# Editing a minibinder against a Chloroflexota response regulator

The target is a DNA-binding response regulator from Chloroflexota, possibly one domain of the full protein.

Target sequence: MPVQIAIFEDHQGIIDGYLYRLNPNPEMKIVGTALFGADLEPMLARQTVDVLLLDVNLPTSADNRAPFQTLQAISRLFKKYPNLRILVISMSTQIALIQALADAGVSGYIYKDDQTSIQMLSMVVEIIAKGGMYFSPEANRQLHQKAPAETPSLTPRQLEILSLCMMSPDITTAEVAARLQIANSTVRNLLTKAYLKLGVRSRAAALARVQQLGLIAGAQFNEYRPGLDPTSTLKN

Starting minibinder: SEEIYRDLIEVIRQSAPEQRDLIDRLERSPEFREAFERLMRSDIDSLVHTVSDPEETVIFTIEYKEDEDGDPYFKILTIVARN

Computed backbone of the complex, before any changes:
Amino acid sequence: MPVQIAIFEDHQGIIDGYLYRLNPNPEMKIVGTALFGADLEPMLARQTVDVLLLDVNLPTSADNRAPFQTLQAISRLFKKYPNLRILVISMSTQIALIQALADAGVSGYIYKDDQTSIQMLSMVVEIIAKGGMYFSPEANRQLHQKAPAETPSLTPRQLEILSLCMMSPDITTAEVAARLQIANSTVRNLLTKAYLKLGVRSRAAALARVQQLGLIAGAQFNEYRPGLDPTSTLKN
Amino acid sequence: SEEIYRDLIEVIRQSAPEQRDLIDRLERSPEFREAFERLMRSDIDSLVHTVSDPEETVIFTIEYKEDEDGDPYFKILTIVARN
């Protein structure tokens, strides 16, 4: 079944731009569009939506142009629709808003003037529909500028677990635990925390995400066979 | 043996040439030397060793294996991460 998408944006021209980028993808279906925040809960009650593209700066209704309380609505939506994924698309650059949205559980945040992310909107929605997260590069950088203890970098122990998974893709958590000489429950807990930091729900997604975020500056596989010149190095 | 250890370190140096100081610390680490000796004796299946400075963390994952002809080799994964 195609990914079912709804778009809430107060400007029809912007909605049309998103449709232009999403409609060619046969794995996606736009099931609704709206200009007002008051239409949000009624649409979701009548229509299954997998990914919601949501502007935070919406008027409430045609008859009440006051700002819709979007952040408060998001919290209610996640309680009512636990499988819903929300991509916020906004002009706002306020880090406090971006942090509050991330803490509320949105799957992504794109600045409206981030031309690269908007041009690749179909790919962004695919990532989110598959359980990934996507933030415009600047939004992502701002979220990671917290104190070092709060930076979403992986701990050395978490990196060690992921390195074993990269070396041996089929390795079990029990085998990881044995090699690191820690409890299996500790490995599972460290992976769960790593997945939360990366915004993913699988090992394969975690490995892809560390590459995407630049959390690993490099990874390199080598072999060394005793009895062969490891470098073919000539004497200097 | 000493020759194999020295050659393994050289392969590691070539895989992470910008982390020279961290690999010098790895080479001098008694903990890494002991893990290498246990790996060579098949007392362990793999070793994982981490060295860090304030800017970077480097993780080495090493297995000692035999190919289909029974010839031994080391499989090495080097990860460099920013702190």

Every structure and outcome here is a computed prediction, and none has been measured.

## The binder's third strand and first helix

Round 1 applies P72Y+I79L to the starting design, and the model finds the variant far less likely to bind. Both positions lie on the binder's third strand, where Pro72 grazes the target's Arg225 and Pro226, and Ile79 rests against its Ser163 and Ile216. The variant has no reliable placement on the target, so neither edit can be singled out. The starting design remains the current lead.

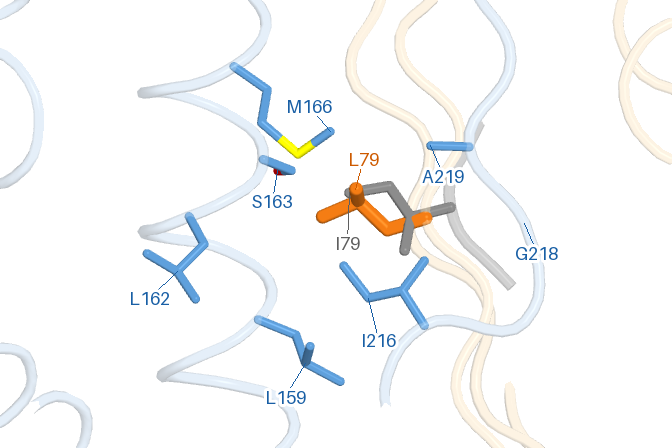
I79L laid onto the earlier pose near target Ser163 and Ile216, with the old side chain gray, the new one orange and target residues blue. Only one of the repeated predictions is pictured each time, with dashes for its possible hydrogen bonds; some don't hold up in repeat predictions, and the text doesn't count them.

Round 2 tries I4Q+I76V, which is also much less likely to bind, by the model, and is dropped. In the current lead, Ile4 on the first helix touches the target's Pro226, while Ile76 pairs backbone to backbone with its Asn222. Both edits remove nonpolar surface, a possible cost, but the predicted complex is too uncertain to show what changes.

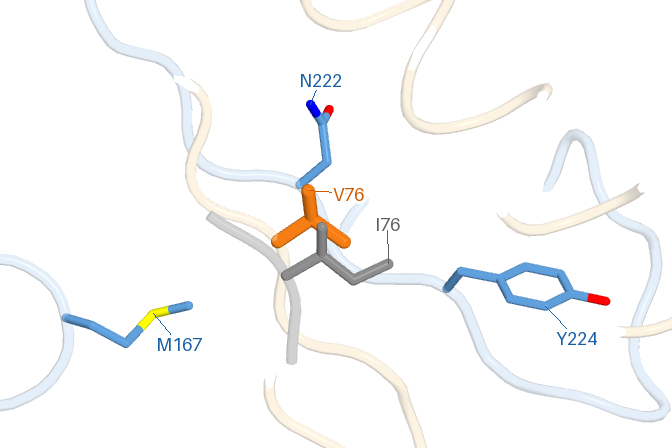
I76V with target Met167, Asn222 and Tyr224.

With I4H+Y64L+I79V in round 3, the model rates the design more likely to bind. The binder's His4 keeps the contact with target Pro226 and adds a hydrogen bond to Tyr224, plausibly because its ring offers both a flat surface and polar nitrogens. The smaller Val79 retains target Ile216 but loses Ser163, and position 64 stays clear of the target. Elsewhere, binder Ala81 reaches target Leu159, while Thr61 loses its hydrogen bond to target Ser163 and the first helix lets go of Pro230 at Asp7 and Thr231 at Gln14. All three edits enter the current lead, sharing the credit.

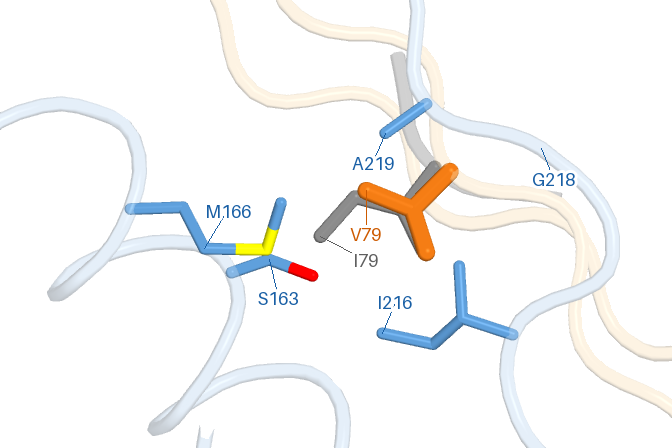
I79V with target Ser163, Met166 and Ile216.

Round 4 introduces L8V+D71E+V80L, and the result is less likely to bind, by the model. Binder Val8 still touches target Tyr224, Glu71 reaches target Leu228, and Leu80 keeps its backbone bonds to target Ala217 and Gly218 while also leaning on Ala217. However, binder Val11 leaves Tyr224 and Lys75 leaves target Phe221. Lost cover on these aromatic rings may outweigh the gains, and the edits are discarded.

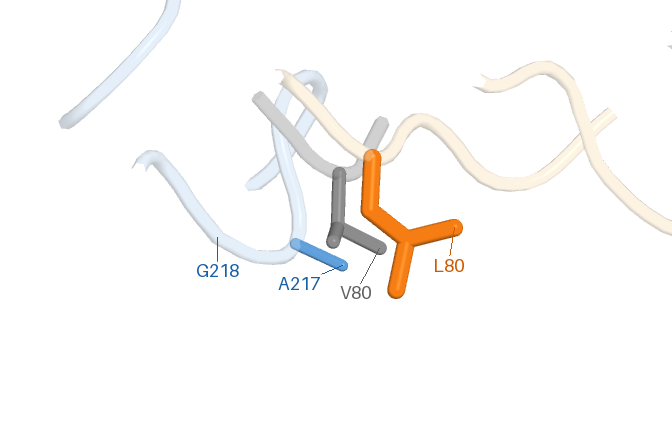
V80L with target Ala217 and Gly218.

## The face and edge of the binder's sheet

In round 5, D7Y+V48F+T78L leaves the design far less likely to bind in the model, with no dependable pose. Val48, on the current lead's first strand, nestles among the target's Glu160, Leu164 and Leu180, where a phenyl ring may be too large. Yet Asp7 also loses its original chemistry beside target Tyr224, and Thr78 changes where it pairs with target Gln220, so crowding is only one candidate. Nothing is kept.

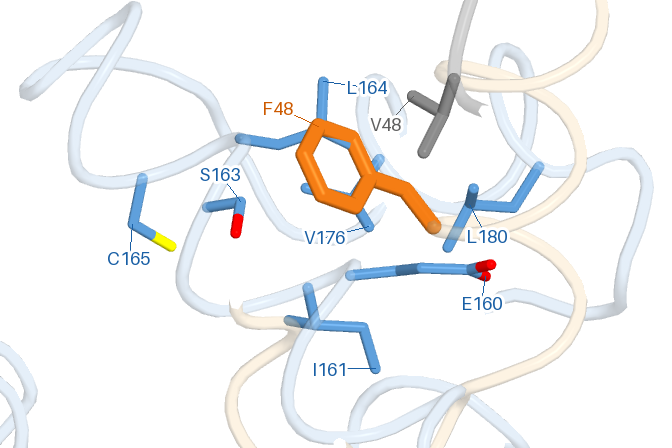
V48F laid onto the earlier pose among target Glu160, Leu164 and Leu180.

Round 6 makes M40R+T78V, and by the model this pair is more likely to bind. Met40, on the binder's third helix, has no lasting contact, whereas Arg40 donates a hydrogen bond to the backbone of target Leu234. Val78 preserves the backbone pairing with target Gln220, and its branched shape generally suits a strand. Either edit could be responsible, and both join the current lead.

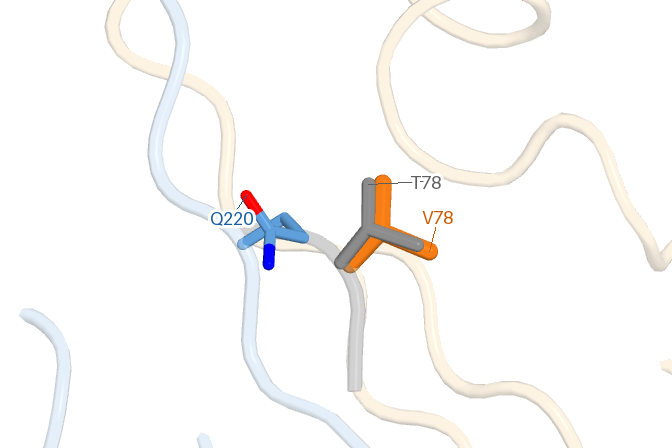
T78V with target Gln220.

Round 7 tests D7E+L8I+K75E, a combination the model considers much less likely to bind. The binder's Lys75 hydrogen bonds to the backbone of target Met167 and lies against Met167 and Phe221. Glu75 keeps only the side-chain contact with Met167 and brings a negative charge near target Glu223, so repulsion is a reasonable suspect. On the first helix, Glu7 gains a hydrogen bond to target Tyr224 and Ile8 still touches that ring, but Val11 slips off it. The current lead stands.

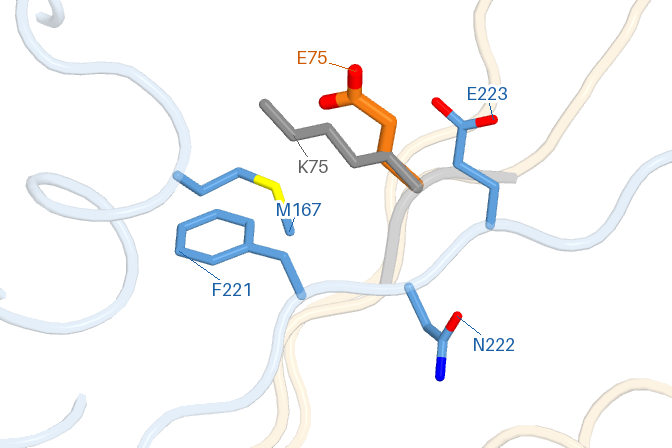
K75E with target Met167, Phe221 and Glu223.

## The second strand and its neighbours

S1N+I59Y+K75F, in round 8, is far less likely to bind according to the model and is set aside. Binder Ser1 only brushes target Asn236, but Ile59 on the second strand sits against target Leu159 and Glu160. Tyrosine there demands more room, and Phe75 cannot make lysine's side-chain hydrogen bond. With no trustworthy pose, these explanations remain guesses.

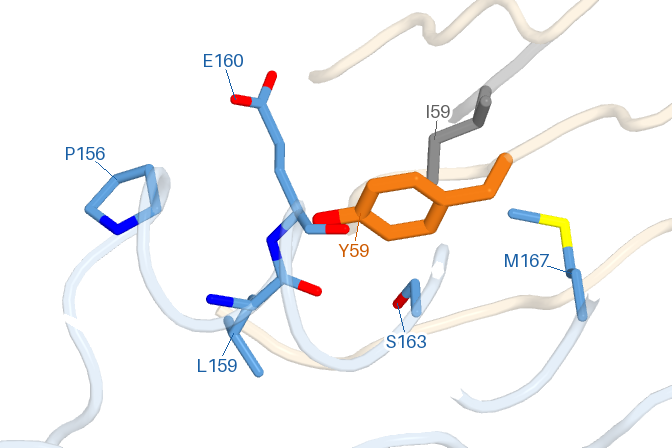
I59Y with target Pro156, Leu159, Glu160 and Ser163.

Round 9 combines I59W+E63I+F74V, and the model again judges binding much less likely, finding no convincing complex. The current lead's Glu63 forms a salt bridge with target Arg179 and a hydrogen bond with Ser168, neither of which isoleucine can supply. Its Phe74 covers target Tyr224 and Pro226 with more surface than valine offers, while tryptophan adds still more bulk at 59. Any of these could hurt, and none is retained.

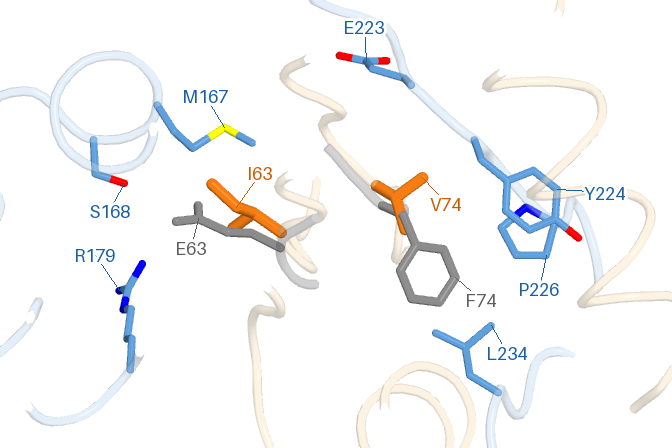
F74V and E63I laid onto the earlier pose with target Ser168, Arg179, Tyr224 and Pro226.

For R40E+Y73R in round 10, the model's verdict is far less likely to bind. Binder Glu40 gives up the bond to target Leu234. Like the tyrosine it replaces, Arg73 lies along target Glu223 and Arg225, but its new salt bridge with the first comes with a like charge beside the second. Binder Lys75 also shifts from target Phe221 to Glu223. A neutral ring may suit this mixed-charge patch better, and the current lead is unchanged.

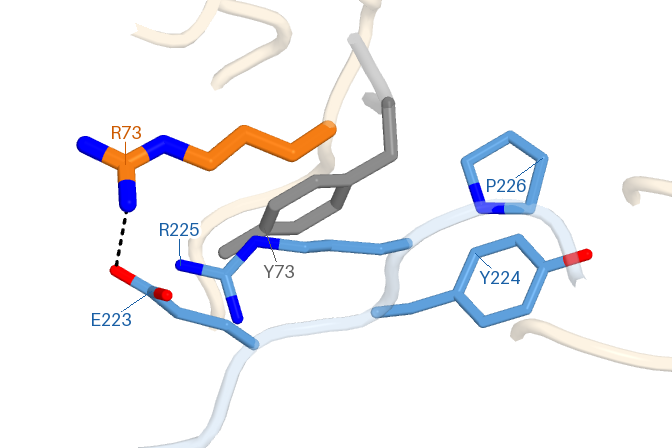
Y73R with target Glu223, Tyr224, Arg225 and Pro226.

Round 11 brings D7Q+I59P+T61F, which the model makes much less likely to bind and cannot place with confidence. Proline at binder position 59 removes a backbone hydrogen-bond donor and could distort the second strand. Phenylalanine is much larger than Thr61, which touches target Met167, and glutamine lengthens the side chain facing target Tyr224. The set is abandoned.

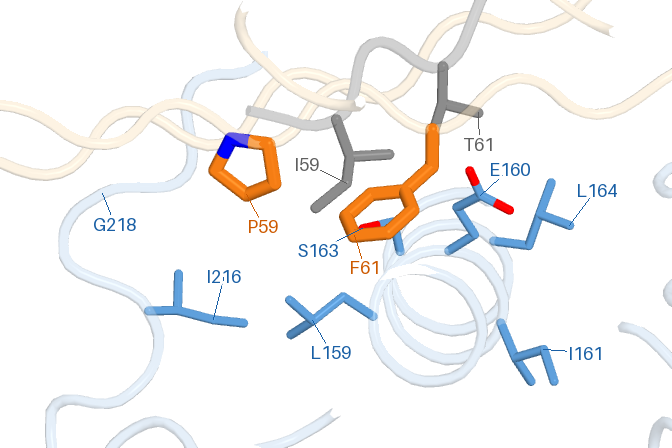
T61F and I59P laid onto the earlier pose with target Leu159, Glu160, Ser163 and Leu164.

Round 12 uses E3Q+T61E+I76L and is, by the model, far less likely to bind. Binder Glu3 only skims target Tyr224, and Ile76 engages target Asn222 through its backbone. Glu61 would put a charge beside the target's nonpolar Met167, which could be costly, though no reliable pose is available to check this. These edits are not carried forward.

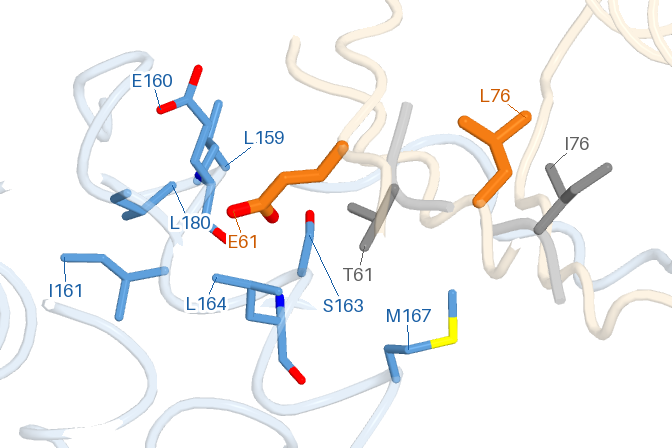
I76L and T61E laid onto the earlier pose with target Ser163, Leu164 and Met167.

## Around the target's Tyr224 and Met167

Y73D+F74N+V80L makes the round 13 design much less likely to bind, by the model, and it too is dropped. Small polar residues replace the binder's neighbouring rings, which together span the target from Glu223 to Pro226. Losing that surface may be why no clear pose emerges, although Leu80, opposite target Ala217, could contribute.

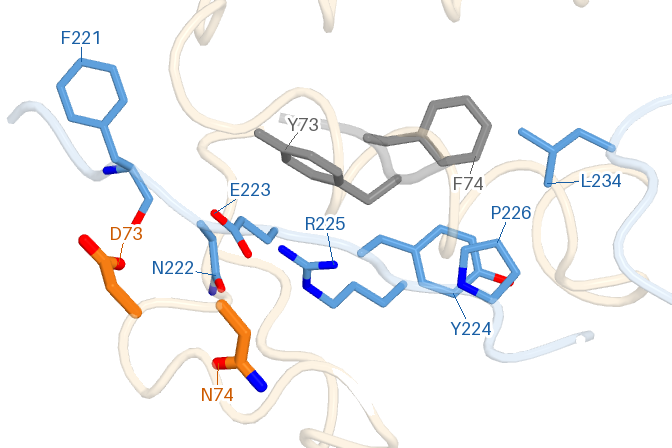
F74N and Y73D laid onto the earlier pose with target Glu223, Tyr224, Arg225 and Pro226.

In round 14, the model finds T61A+E63P far less likely to bind and gives it no settled placement. Alanine shortens the binder's reach toward target Met167, while proline removes the charge that pairs with target Arg179 and may bend the strand. The current lead keeps Thr61 and Glu63.

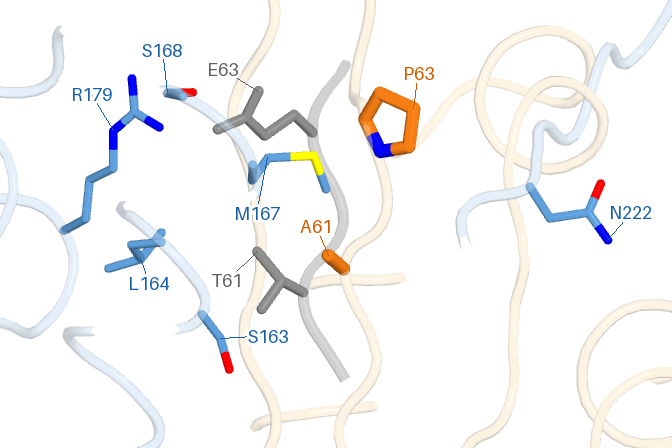
E63P and T61A laid onto the earlier pose with target Met167, Ser168 and Arg179.

Round 15, S1T+Y73Q, yields a design less likely to bind in the model. Binder Thr1 loses a faint contact with target Asn236. Gln73 hydrogen bonds to target Glu223 and still lies along Arg225, and Pro72 settles against target Pro226, but Lys75 again leaves target Phe221. The new bond may not repay the loss of the ring, and neither edit stays.

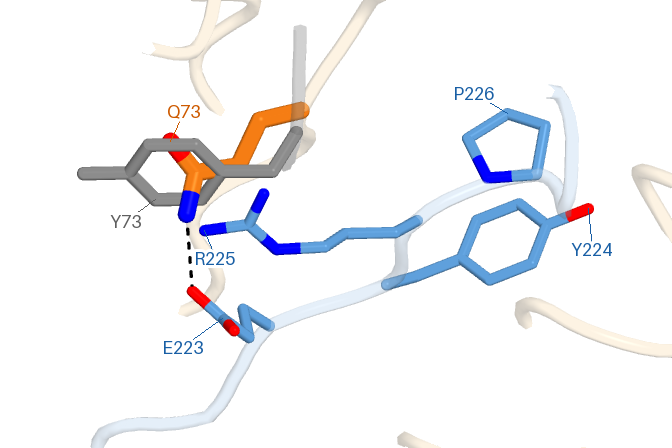
Y73Q with target Glu223, Arg225 and Pro226.

Round 16 takes R40M+I62V+F74H, which is less likely to bind, by the model. Restoring the binder's Met40 removes the bond to target Leu234, and Val62 loses a slight touch on target Met167. His74 keeps both backbone pairing and contact with target Tyr224 but no longer reaches Pro226, perhaps because its ring is smaller and more polar. The current lead holds.

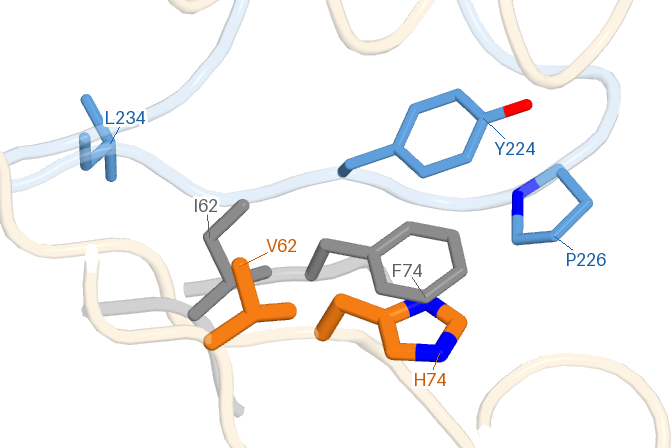
F74H and I62V with target Tyr224, Pro226 and Leu234.

Round 17 applies D7N+T61I+I76L, and the model finds the design more likely to bind. Binder Asn7 adds a hydrogen bond to its contact with target Tyr224. Where Thr61 touches only target Met167, Ile61 also meets Ser163 and Leu164, suggesting that a medium-sized nonpolar side chain fits this helix surface. Leu76 keeps its backbone pairing and lies against target Asn222 and Glu223. Its presence in round 12 as well shows how little a combined result says about one edit. All three are adopted.

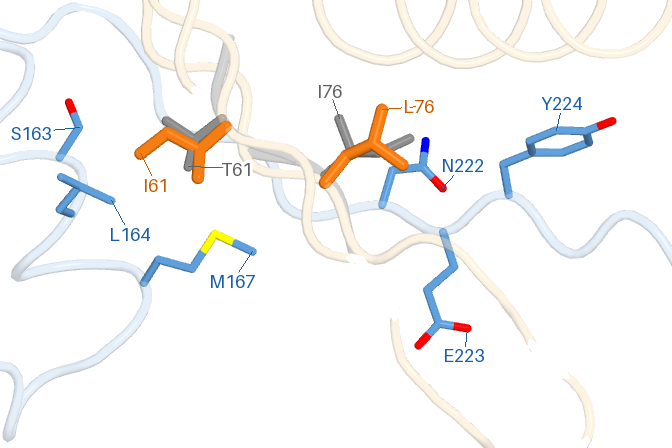
I76L and T61I with target Ser163, Leu164, Met167, Asn222 and Glu223.

## What the predictions favor at this interface

The best design carries I4H+D7N+M40R+T61I+Y64L+I76L+T78V+I79V. By the model, it is far more likely to bind than the starting design, and its predicted interface is confident.

Final minibinder: SEEHYRNLIEVIRQSAPEQRDLIDRLERSPEFREAFERLRRSDIDSLVHTVSDPEETVIFIIELKEDEDGDPYFKLLVVVARN

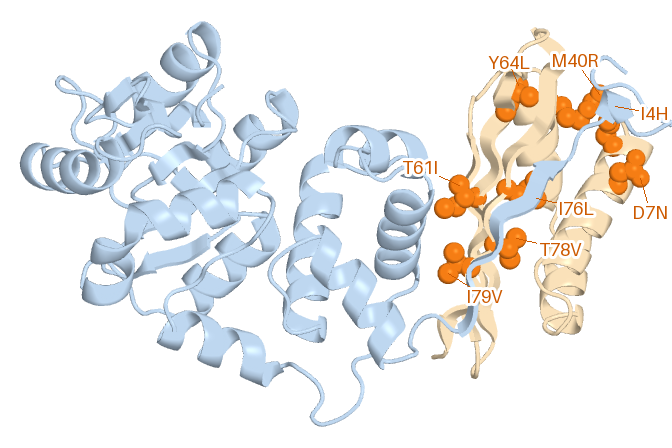
The final complex, with the target pale blue, the binder pale orange and side chains that differ from the start as orange spheres.

The predictions favor a binder strand that pairs with the target's own, using the backbones of positions 74, 76, 78, 80 and 82 along the target from Tyr224 back to Leu215. Against the neighbouring target helix, from Leu159 to Met167, they favor moderate nonpolar side chains: the binder's Val48, Ile59, Ile61, Leu77 and Val79. Binder Thr50 and Glu63 add polar links to target Glu160 and Arg179.

Around the target's Glu223 to Pro226, the preferred binder keeps Tyr73 and Phe74, with Asp67 pairing with Arg225. It surrounds target Tyr224 with hydrogen-bonding His4 and Asn7 and nonpolar Leu8 and Val11, and retains Lys75 beside target Met167. Binder Arg40 is less certain, since its bond to target Leu234 is not among the final contacts.

Because edits always come in groups, the warnings are inferences. The predictions disfavor designs with large rings at binder positions 48, 59 or 61, proline in the second strand, no acid at 63, replacements for Tyr73 or Phe74, or charges placed near like charges on the target.